# Editing a nanobody against UPF0235 protein JO225_15270

Target, UPF0235 protein JO225_15270: MTSRLEVLAKPGARAPGIIRRGDAVVVAVRERAVEGRANDALVRAVADWLGLAPSRVTLIRGESARRKLLMVDGIDEAELRARVAALREG

Starting nanobody, numbered sequentially along the chain: QVQLVESGGGVVQPGRSLRLSCAASGSVSGIVLMGWYRQAPGKQRELVASIVSSNGKTNYADSVKGRFTISRDNSKNTMYLQMNSLKPEDTAVYYCYAYLEIDSDTWPPDLEMYWGQGTQVTVSS

The predicted pose of the binder on its target:
């Protein structure tokens, strides 16, 4: 079961974490946006948040953009929506 | 529309190798993600490996890391799965899949998933 997840990346952050701002999921990572380092850290952070192996989270669009589209294998869309709704508002 | 045709399955002894192929045809320029799932008898379909079209980044299930390699030849629109050091646990029907972006002017883009018909891999002595 593969679900889509849109995120907003915040590379180079002092305080990493995943929060919700309205309908947006914001993923902050310490890594700077250099040669895919922030993207790799972002994928790992999302996988950790969802309790999935990193191989189950794939960045498919937005490699060079703040707005990114991920494919998540192993969580259906209803469960994913529930996990997003449980995120802290920031 | 995209059509996917797998080949390369067969019966092999443990420790041997096989190479699966997945030839893609049709609107192949819209493919954003390709990969392989497998399904053993009585089990759910599981992700084996994937490759992202835009940058070639690969992902592998832990059970196959170090033994399987996914690759793509863009000149032939063909994806491969090199399977080394095969184990009886790798016995399954292997399915090629692809996600096609059908409207790139919207965000998030609409995606359609396509499957091959599957190819049997049997690892036994």
């Amino acid at each position: 079961m593969t679900s889509r997840l849109e995120v907003l990346a915040k590379p180079g952050a002092r305080a990493p974490g995943i929060i919700r701002r309205g309908d947006a999921v914001v993923v902050a990572v310490r890594e700077r946006a250099v040669e895919g380092r922030a993207n790799d850290a972002l994928v790992r952070a999302v996988a950790d948040w969802l309790g999935l192996a990193p191989s189950r989270v794939t960045l498919i669009r937005g490699e060079s953009a703040r707005r990114k589209l991920l494919m998540v294998d192993g969580i259906d869309e209803a469960e994913l929506r529930a996990r997003v709704a449980a995120l802290r508002e920031g | 529309q995209v059509q996917l045709v797998e080949s390369g399955g067969g019966v092999v002894q443990p420790g041997r190798s096989l190479r699966l192929s997945c030839a893609a045809s049709g609107s192949v320029s819209g493919i954003v993600l390709m990969g392989w799932y497998r399904q053993a008898p009585g089990k759910q379909r599981e992700l084996v490996a994937s490759i992202v079209s835009s940058n070639g980044k690969t992902n592998y299930a832990d059970s196959v890391k170090g033994r399987f390699t996914i690759s793509r030849d863009n000149s032939k629109n063909t994806m491969y799965l090199q399977m080394n050091s095969l184990k009886p646990e790798d016995t399954a029907v292997y399915y090629c899949y692809a996600y096609l972006e059908i409207d790139s002017d919207t965000w998030p883009p609409d995606l359609e998933m396509y499957w091959g018909q599957g190819t049997q891999v049997t690892v036994s002595s």

All structures and binding outcomes here are predictions from modeled complexes, not measurements.

## CDR3, CDR2 and the target's strands

The first trial paired S104W with W107Q in the binder's CDR3. Ser104 had no stable contact, while Trp107 hydrogen-bonded to the target's Glu6 and lay against Arg61, Arg67, Lys68 and Leu69. Predicted binding was reduced. The variant could not be placed reliably, perhaps because glutamine lacks the broad ring that rested on those long side chains.

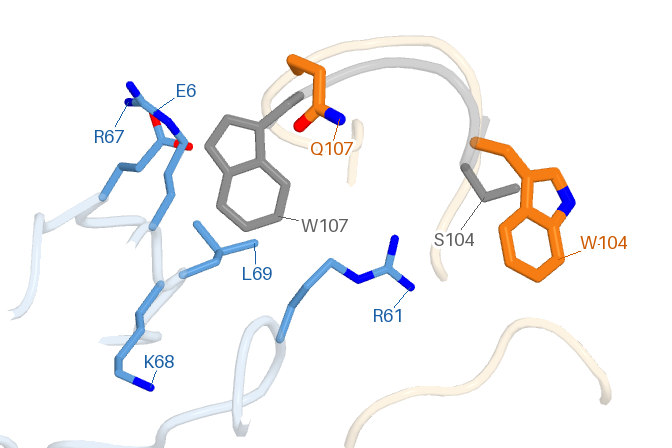
W107Q and S104W near the target's Glu6, Arg61, Arg67, Lys68 and Leu69, with old side chains gray, new ones orange and target residues blue. These views use one predicted model apiece and draw its polar contacts as dashes; the text goes by what most predictions agree on, which may be fewer bonds.

Next came S54Y in CDR2 and Y99W in CDR3. Ser54 grazed the target's Glu63, and Tyr99 rested on its Thr2 and Met71. Predicted binding was essentially unchanged. Trp99 kept the same partners and Tyr54 reached the target's Leu59, Ile60 and Glu63, but the binder's Asn55 lost its hold on Glu63. Gains and losses may have canceled, and the parent sequence stayed.

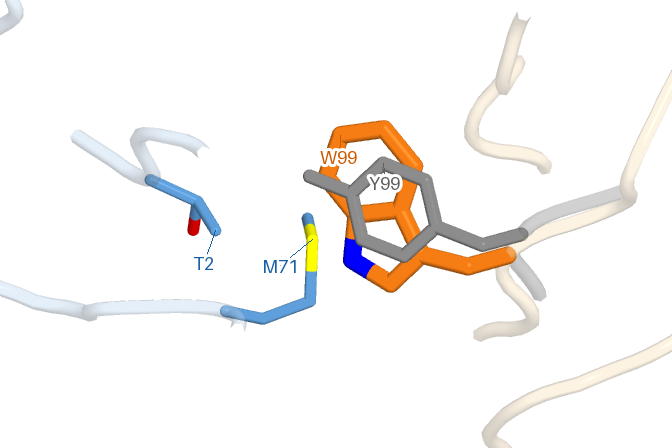
Y99W beside the target's Thr2 and Met71.

T58K and Y99I changed a CDR2 threonine with no steady partner and that same tyrosine on the target's Thr2 and Met71. The pair came out ahead in the prediction and became the parent sequence. Lys58 made no lasting contact, and Ile99 only brushed Met71. Elsewhere, the binder's Leu33 gained contact with target Thr58 and its Tyr37 with Asp73, while Leu111 loosened from Met71. A smaller residue at 99 may have let the surfaces settle differently.

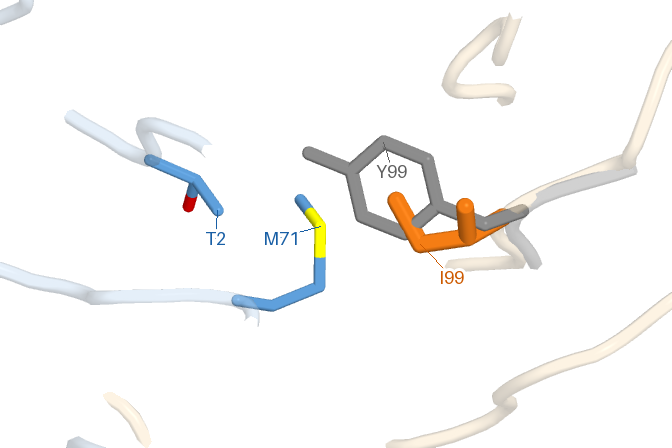
Y99I beside the target's Thr2 and Met71.

## CDR1 and the middle of CDR3

V32A shortened a CDR1 residue that skimmed the target's Ile60, and P108I replaced a CDR3 proline lightly touching its Glu6 and Leu69. This variant was predicted to bind far worse, with no dependable pose. Such faint contacts do not explain the loss, although proline restricts the backbone and may have shaped the loop.

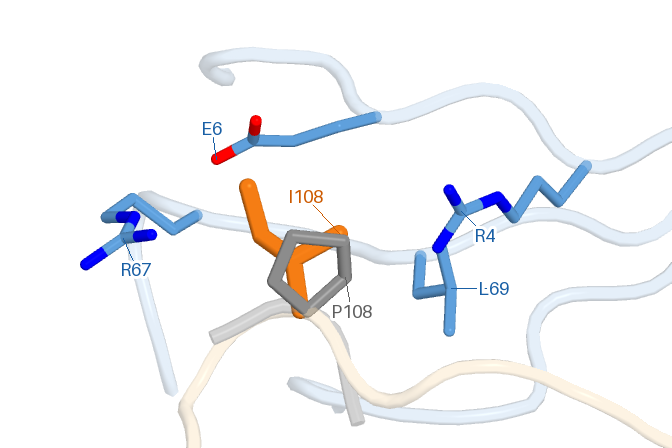
P108I near the target's Arg4, Glu6, Arg67 and Leu69.

W107Y and D110Q altered the tryptophan spanning the target's Glu6, Arg61 and Arg67 to Leu69, and an aspartate at the fringe of its Arg4. Predicted binding fell sharply, and the model found no convincing placement. Tyrosine is aromatic too, but its smaller ring may not have covered the patch. Removing a negative charge near Arg4 could also have contributed.

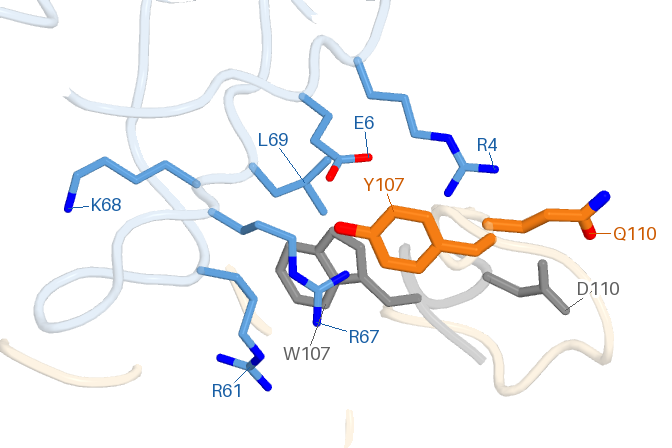
W107Y and D110Q, laid onto the earlier design's pose, near the target's Arg4, Glu6, Arg61 and Leu69.

W107M changed that tryptophan again, together with P109Y. The binder's Pro109 sat against the target's Leu69 and made a backbone hydrogen bond to Arg4. The variant came out far behind in the prediction, its position uncertain. Flexible methionine probably replaced a flat ring poorly, and tyrosine may have disrupted the turn.

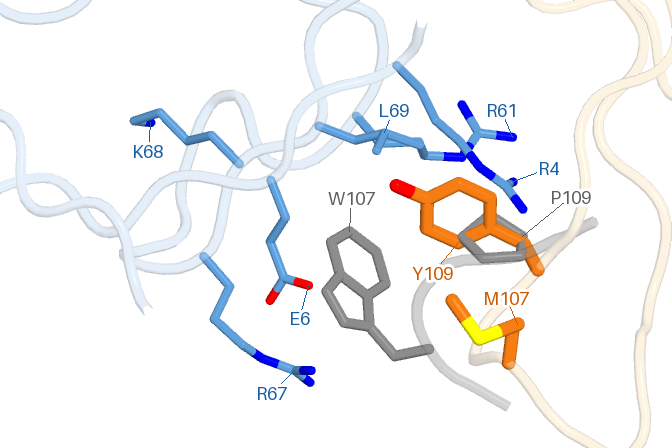
W107M and P109Y, laid onto the earlier design's pose, near the target's Arg4, Glu6, Arg67 and Leu69.

## Around the target's Ile60 and Arg61

M34Q changed a CDR1 residue without a steady target contact, while E101Q changed a CDR3 glutamate that formed a salt bridge with the target's Arg61. Predicted binding improved, and both edits were carried forward. Gln101 hydrogen-bonded to Arg61, and Gln34 stayed off the target. A neutral partner apparently sufficed for this arginine, possibly because an amide costs less to strip of water, though either edit could have supplied the gain.

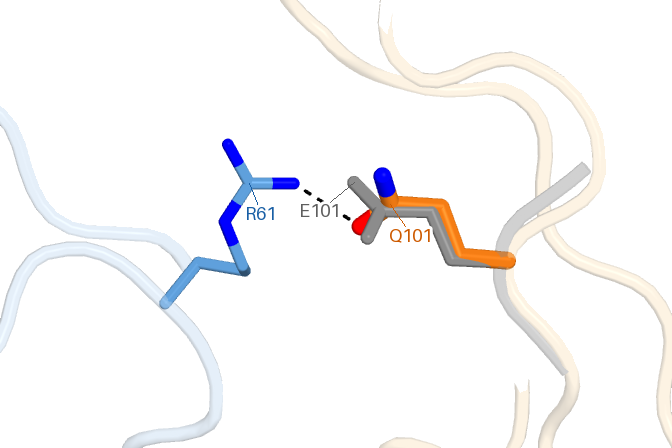
E101Q beside the target's Arg61.

L33N and P108D followed. CDR1's Leu33 nestled against the target's Thr58, Ile60 and Met71, while Pro108 just reached its Arg4 and Glu6. By the model, this variant was much less likely to bind, and no trustworthy pose emerged. Polar asparagine presumably suited that largely hydrophobic surface poorly, and CDR3 had also lost a proline.

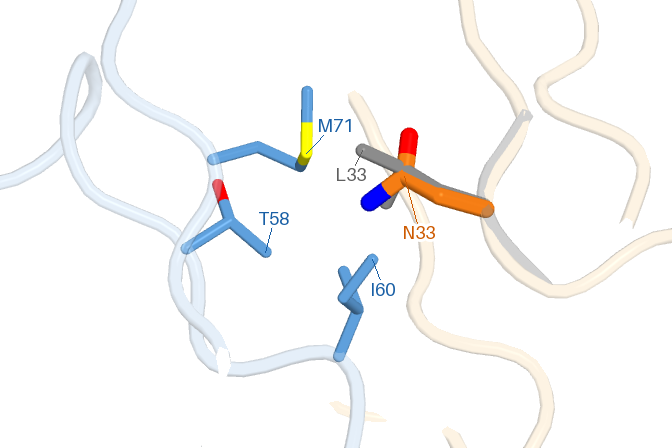
L33N, laid onto the earlier design's pose, near the target's Thr58, Ile60 and Met71.

N59D and L111M changed two lightly engaged residues: CDR2's Asn59, by the target's Ser55 and Thr58, and CDR3's Leu111, by its Arg4, Ile60, Leu69 and Met71. Predicted binding was greatly reduced, without a reliable placement. The earlier contacts offered no clear explanation, though the added charge or the loss of leucine's branched shape might have mattered.

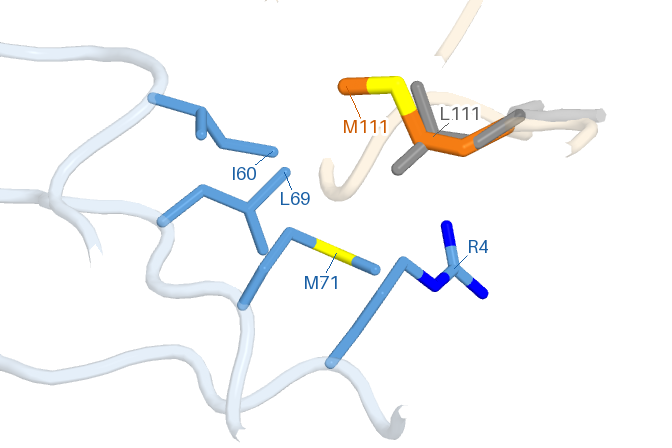
L111M near the target's Arg4, Ile60, Leu69 and Met71.

## The target's Arg4, Asp40 and Glu63

V32G removed the binder side chain grazing the target's Ile60, and P109W replaced the proline bound to its Arg4 and Leu69. The pair finished far behind in the prediction, with no settled pose. Both edits freed the backbone, so either loop might have lost its shape.

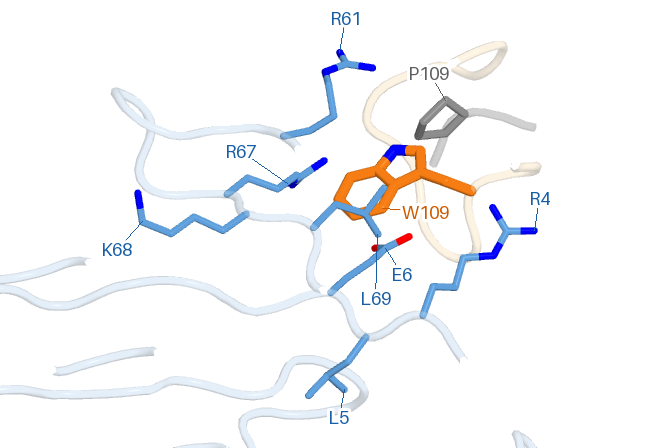
P109W, laid onto the earlier design's pose, near the target's Arg4, Glu6 and Leu69.

K57I and D110L put hydrophobic side chains in place of charged ones. CDR2's Lys57 formed a salt bridge with Asp40 on a target helix, while Asp110 only skirted the target's Arg4. The result was predicted to bind much worse. Neither new residue held a steady contact. The missing salt bridge was the likeliest cause, since isoleucine cannot pair with a carboxylate, but the edits were not separated.

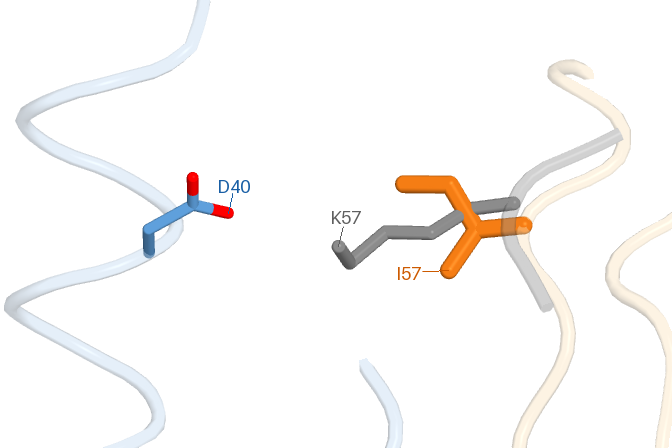
K57I near the target's Asp40.

N55T changed a CDR2 asparagine that touched and hydrogen-bonded to Glu63 in a target loop, and D103N changed a CDR3 residue with no stable partner. The model rated this variant more likely to bind, so it became the parent sequence. Thr55 still leaned on Glu63, without the hydrogen bond, and Asn103 stayed clear of the target. These contacts did not explain the gain.

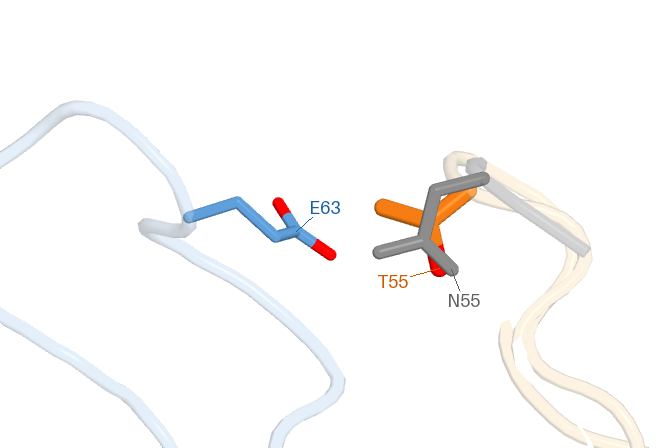
N55T beside the target's Glu63.

T55N then reversed the edit beside the target's Glu63, while P109R replaced the proline at its Arg4 and Leu69. Predicted binding dropped steeply, and the pose was unresolved. Since asparagine at 55 had been compatible with earlier poses, Arg109 was the stronger suspect. It removed the proline ring and put positive charge near Arg4.

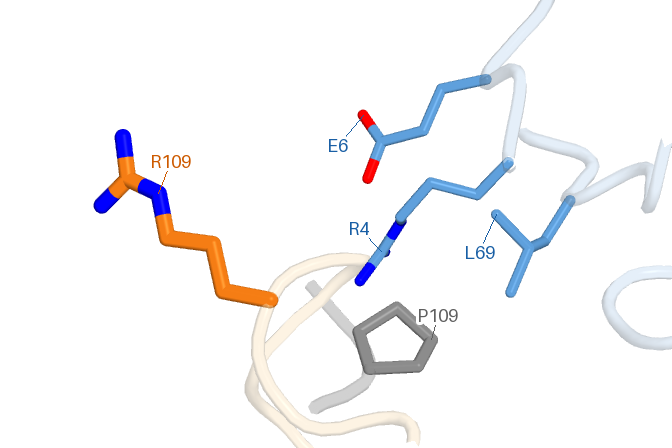
P109R, laid onto the earlier design's pose, near the target's Arg4, Glu6 and Leu69.

## Around the target's Leu69 and Ser55

V32M lengthened a binder residue skimming the target's Ile60 and Arg61. Alongside it, W107L replaced the ring lying on Glu6, Arg61, Arg67, Lys68 and Leu69. This variant was predicted to bind far worse. Met32 pressed more closely on Ile60 and Arg61, but Leu107 kept no steady contact, and the binder's Leu33 slipped off target Thr58. Hydrophobicity alone seemed insufficient at 107 without tryptophan's reach.

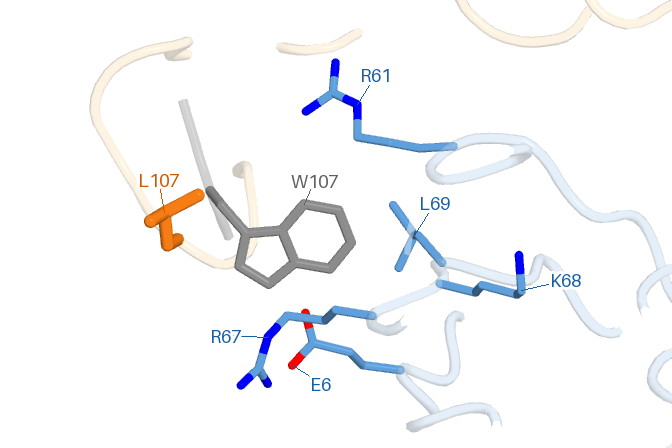
W107L near the target's Glu6, Arg61, Arg67, Lys68 and Leu69.

P108W and P109Y exchanged both CDR3 prolines, the first grazing the target's Arg4 and the second engaging Arg4 and Leu69. The prediction put the variant far behind, with no credible placement. Losing both rings may have unsettled the turn that presented Trp107.

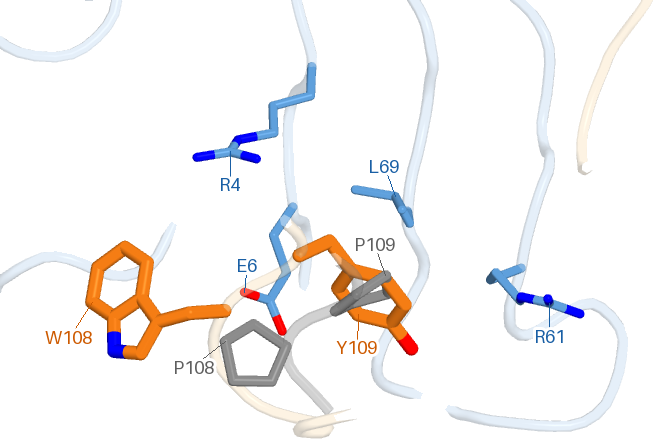
P109Y and P108W near the target's Arg4, Glu6, Arg61 and Leu69.

V32P and P109I revisited the valine near the target's Ile60 and Arg61 and the proline at its Arg4 and Leu69. Predicted binding was again much reduced. Pro32 contacted Ile60 and Ile109 still met Leu69, but the backbone hydrogen bond to Arg4 disappeared, and the binder's Ile99 lost its contact with Met71. This suggested that Pro109 provided backbone geometry as well as a nonpolar surface.

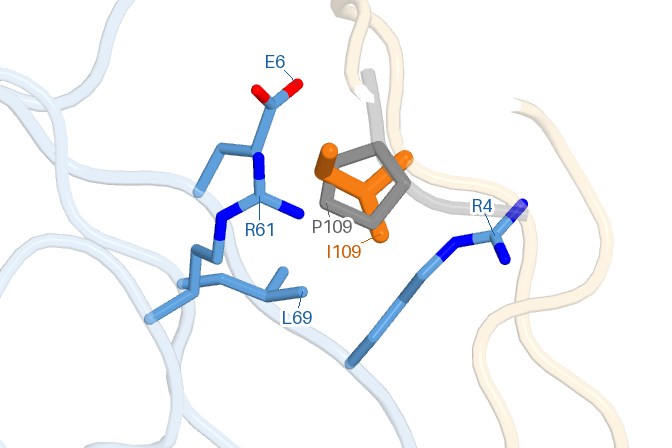
P109I near the target's Arg4, Glu6, Arg61 and Leu69.

N59S and D110E changed the asparagine brushing the target's Ser55 and Thr58 and the aspartate at the edge of its Arg4. The pair was predicted to bind better and was kept. Ser59 settled against Ser55, while Glu110 had no steady contact. A small, neutral side chain may have fitted that helix more closely, though neither edit was tested alone.

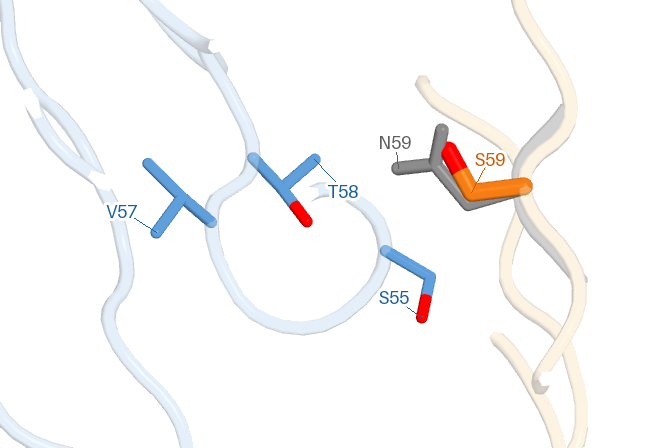
N59S near the target's Ser55, Val57 and Thr58.

## The whole interface

The best design carried N55T, T58K, N59S, M34Q, Y99I, E101Q, D103N and D110E. It came out far ahead of the start in the prediction, with a confidently modeled interface.

Final nanobody: QVQLVESGGGVVQPGRSLRLSCAASGSVSGIVLQGWYRQAPGKQRELVASIVSSTGKKSYADSVKGRFTISRDNSKNTMYLQMNSLKPEDTAVYYCYAILQINSDTWPPELEMYWGQGTQVTVSS

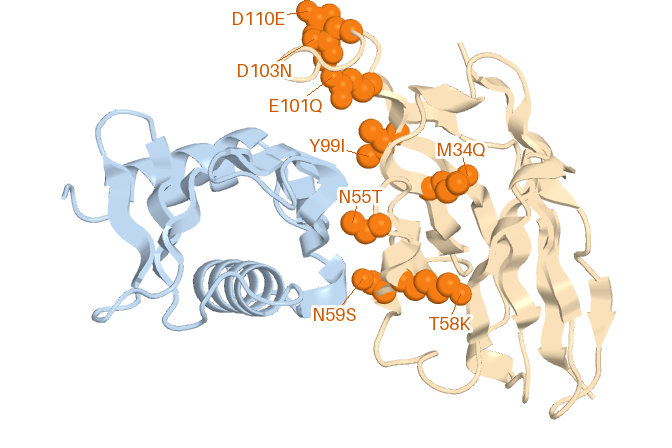
The final complex, with the target pale blue, the binder pale orange and side chains that differ from the start as orange spheres.

Since all edits came in pairs, preferences at single positions remain inferences. The predictions favor a binder that covers the target's strands with a large aromatic ring and compact nonpolar residues. Trp107 lay across the target's Glu6, Arg67, Lys68 and Leu69, with Pro108 beside it and Pro109 meeting Arg4 and Leu69. Leu33 covered target Thr58, Ile60 and Met71, and Ile99 and Leu111 joined it on Met71.

Around that core, the predictions favor polar partners: Lys57 for the target's Asp40, Gln101 for Arg61, Ser54 and Thr55 for Glu63, and a small Ser59 for the target's Ser55. The unedited framework also contributed, with Tyr37 hydrogen-bonding to Thr2 and Asp73, and Leu47 touching Asp73.

The changes to avoid are replacements of Trp107, Pro108, Pro109 or Val32, which repeatedly accompanied reduced predicted binding. On thinner evidence, the predictions also favor keeping Leu33, Leu111 and Lys57, retaining an acidic residue at 110, and keeping negative charge away from position 59.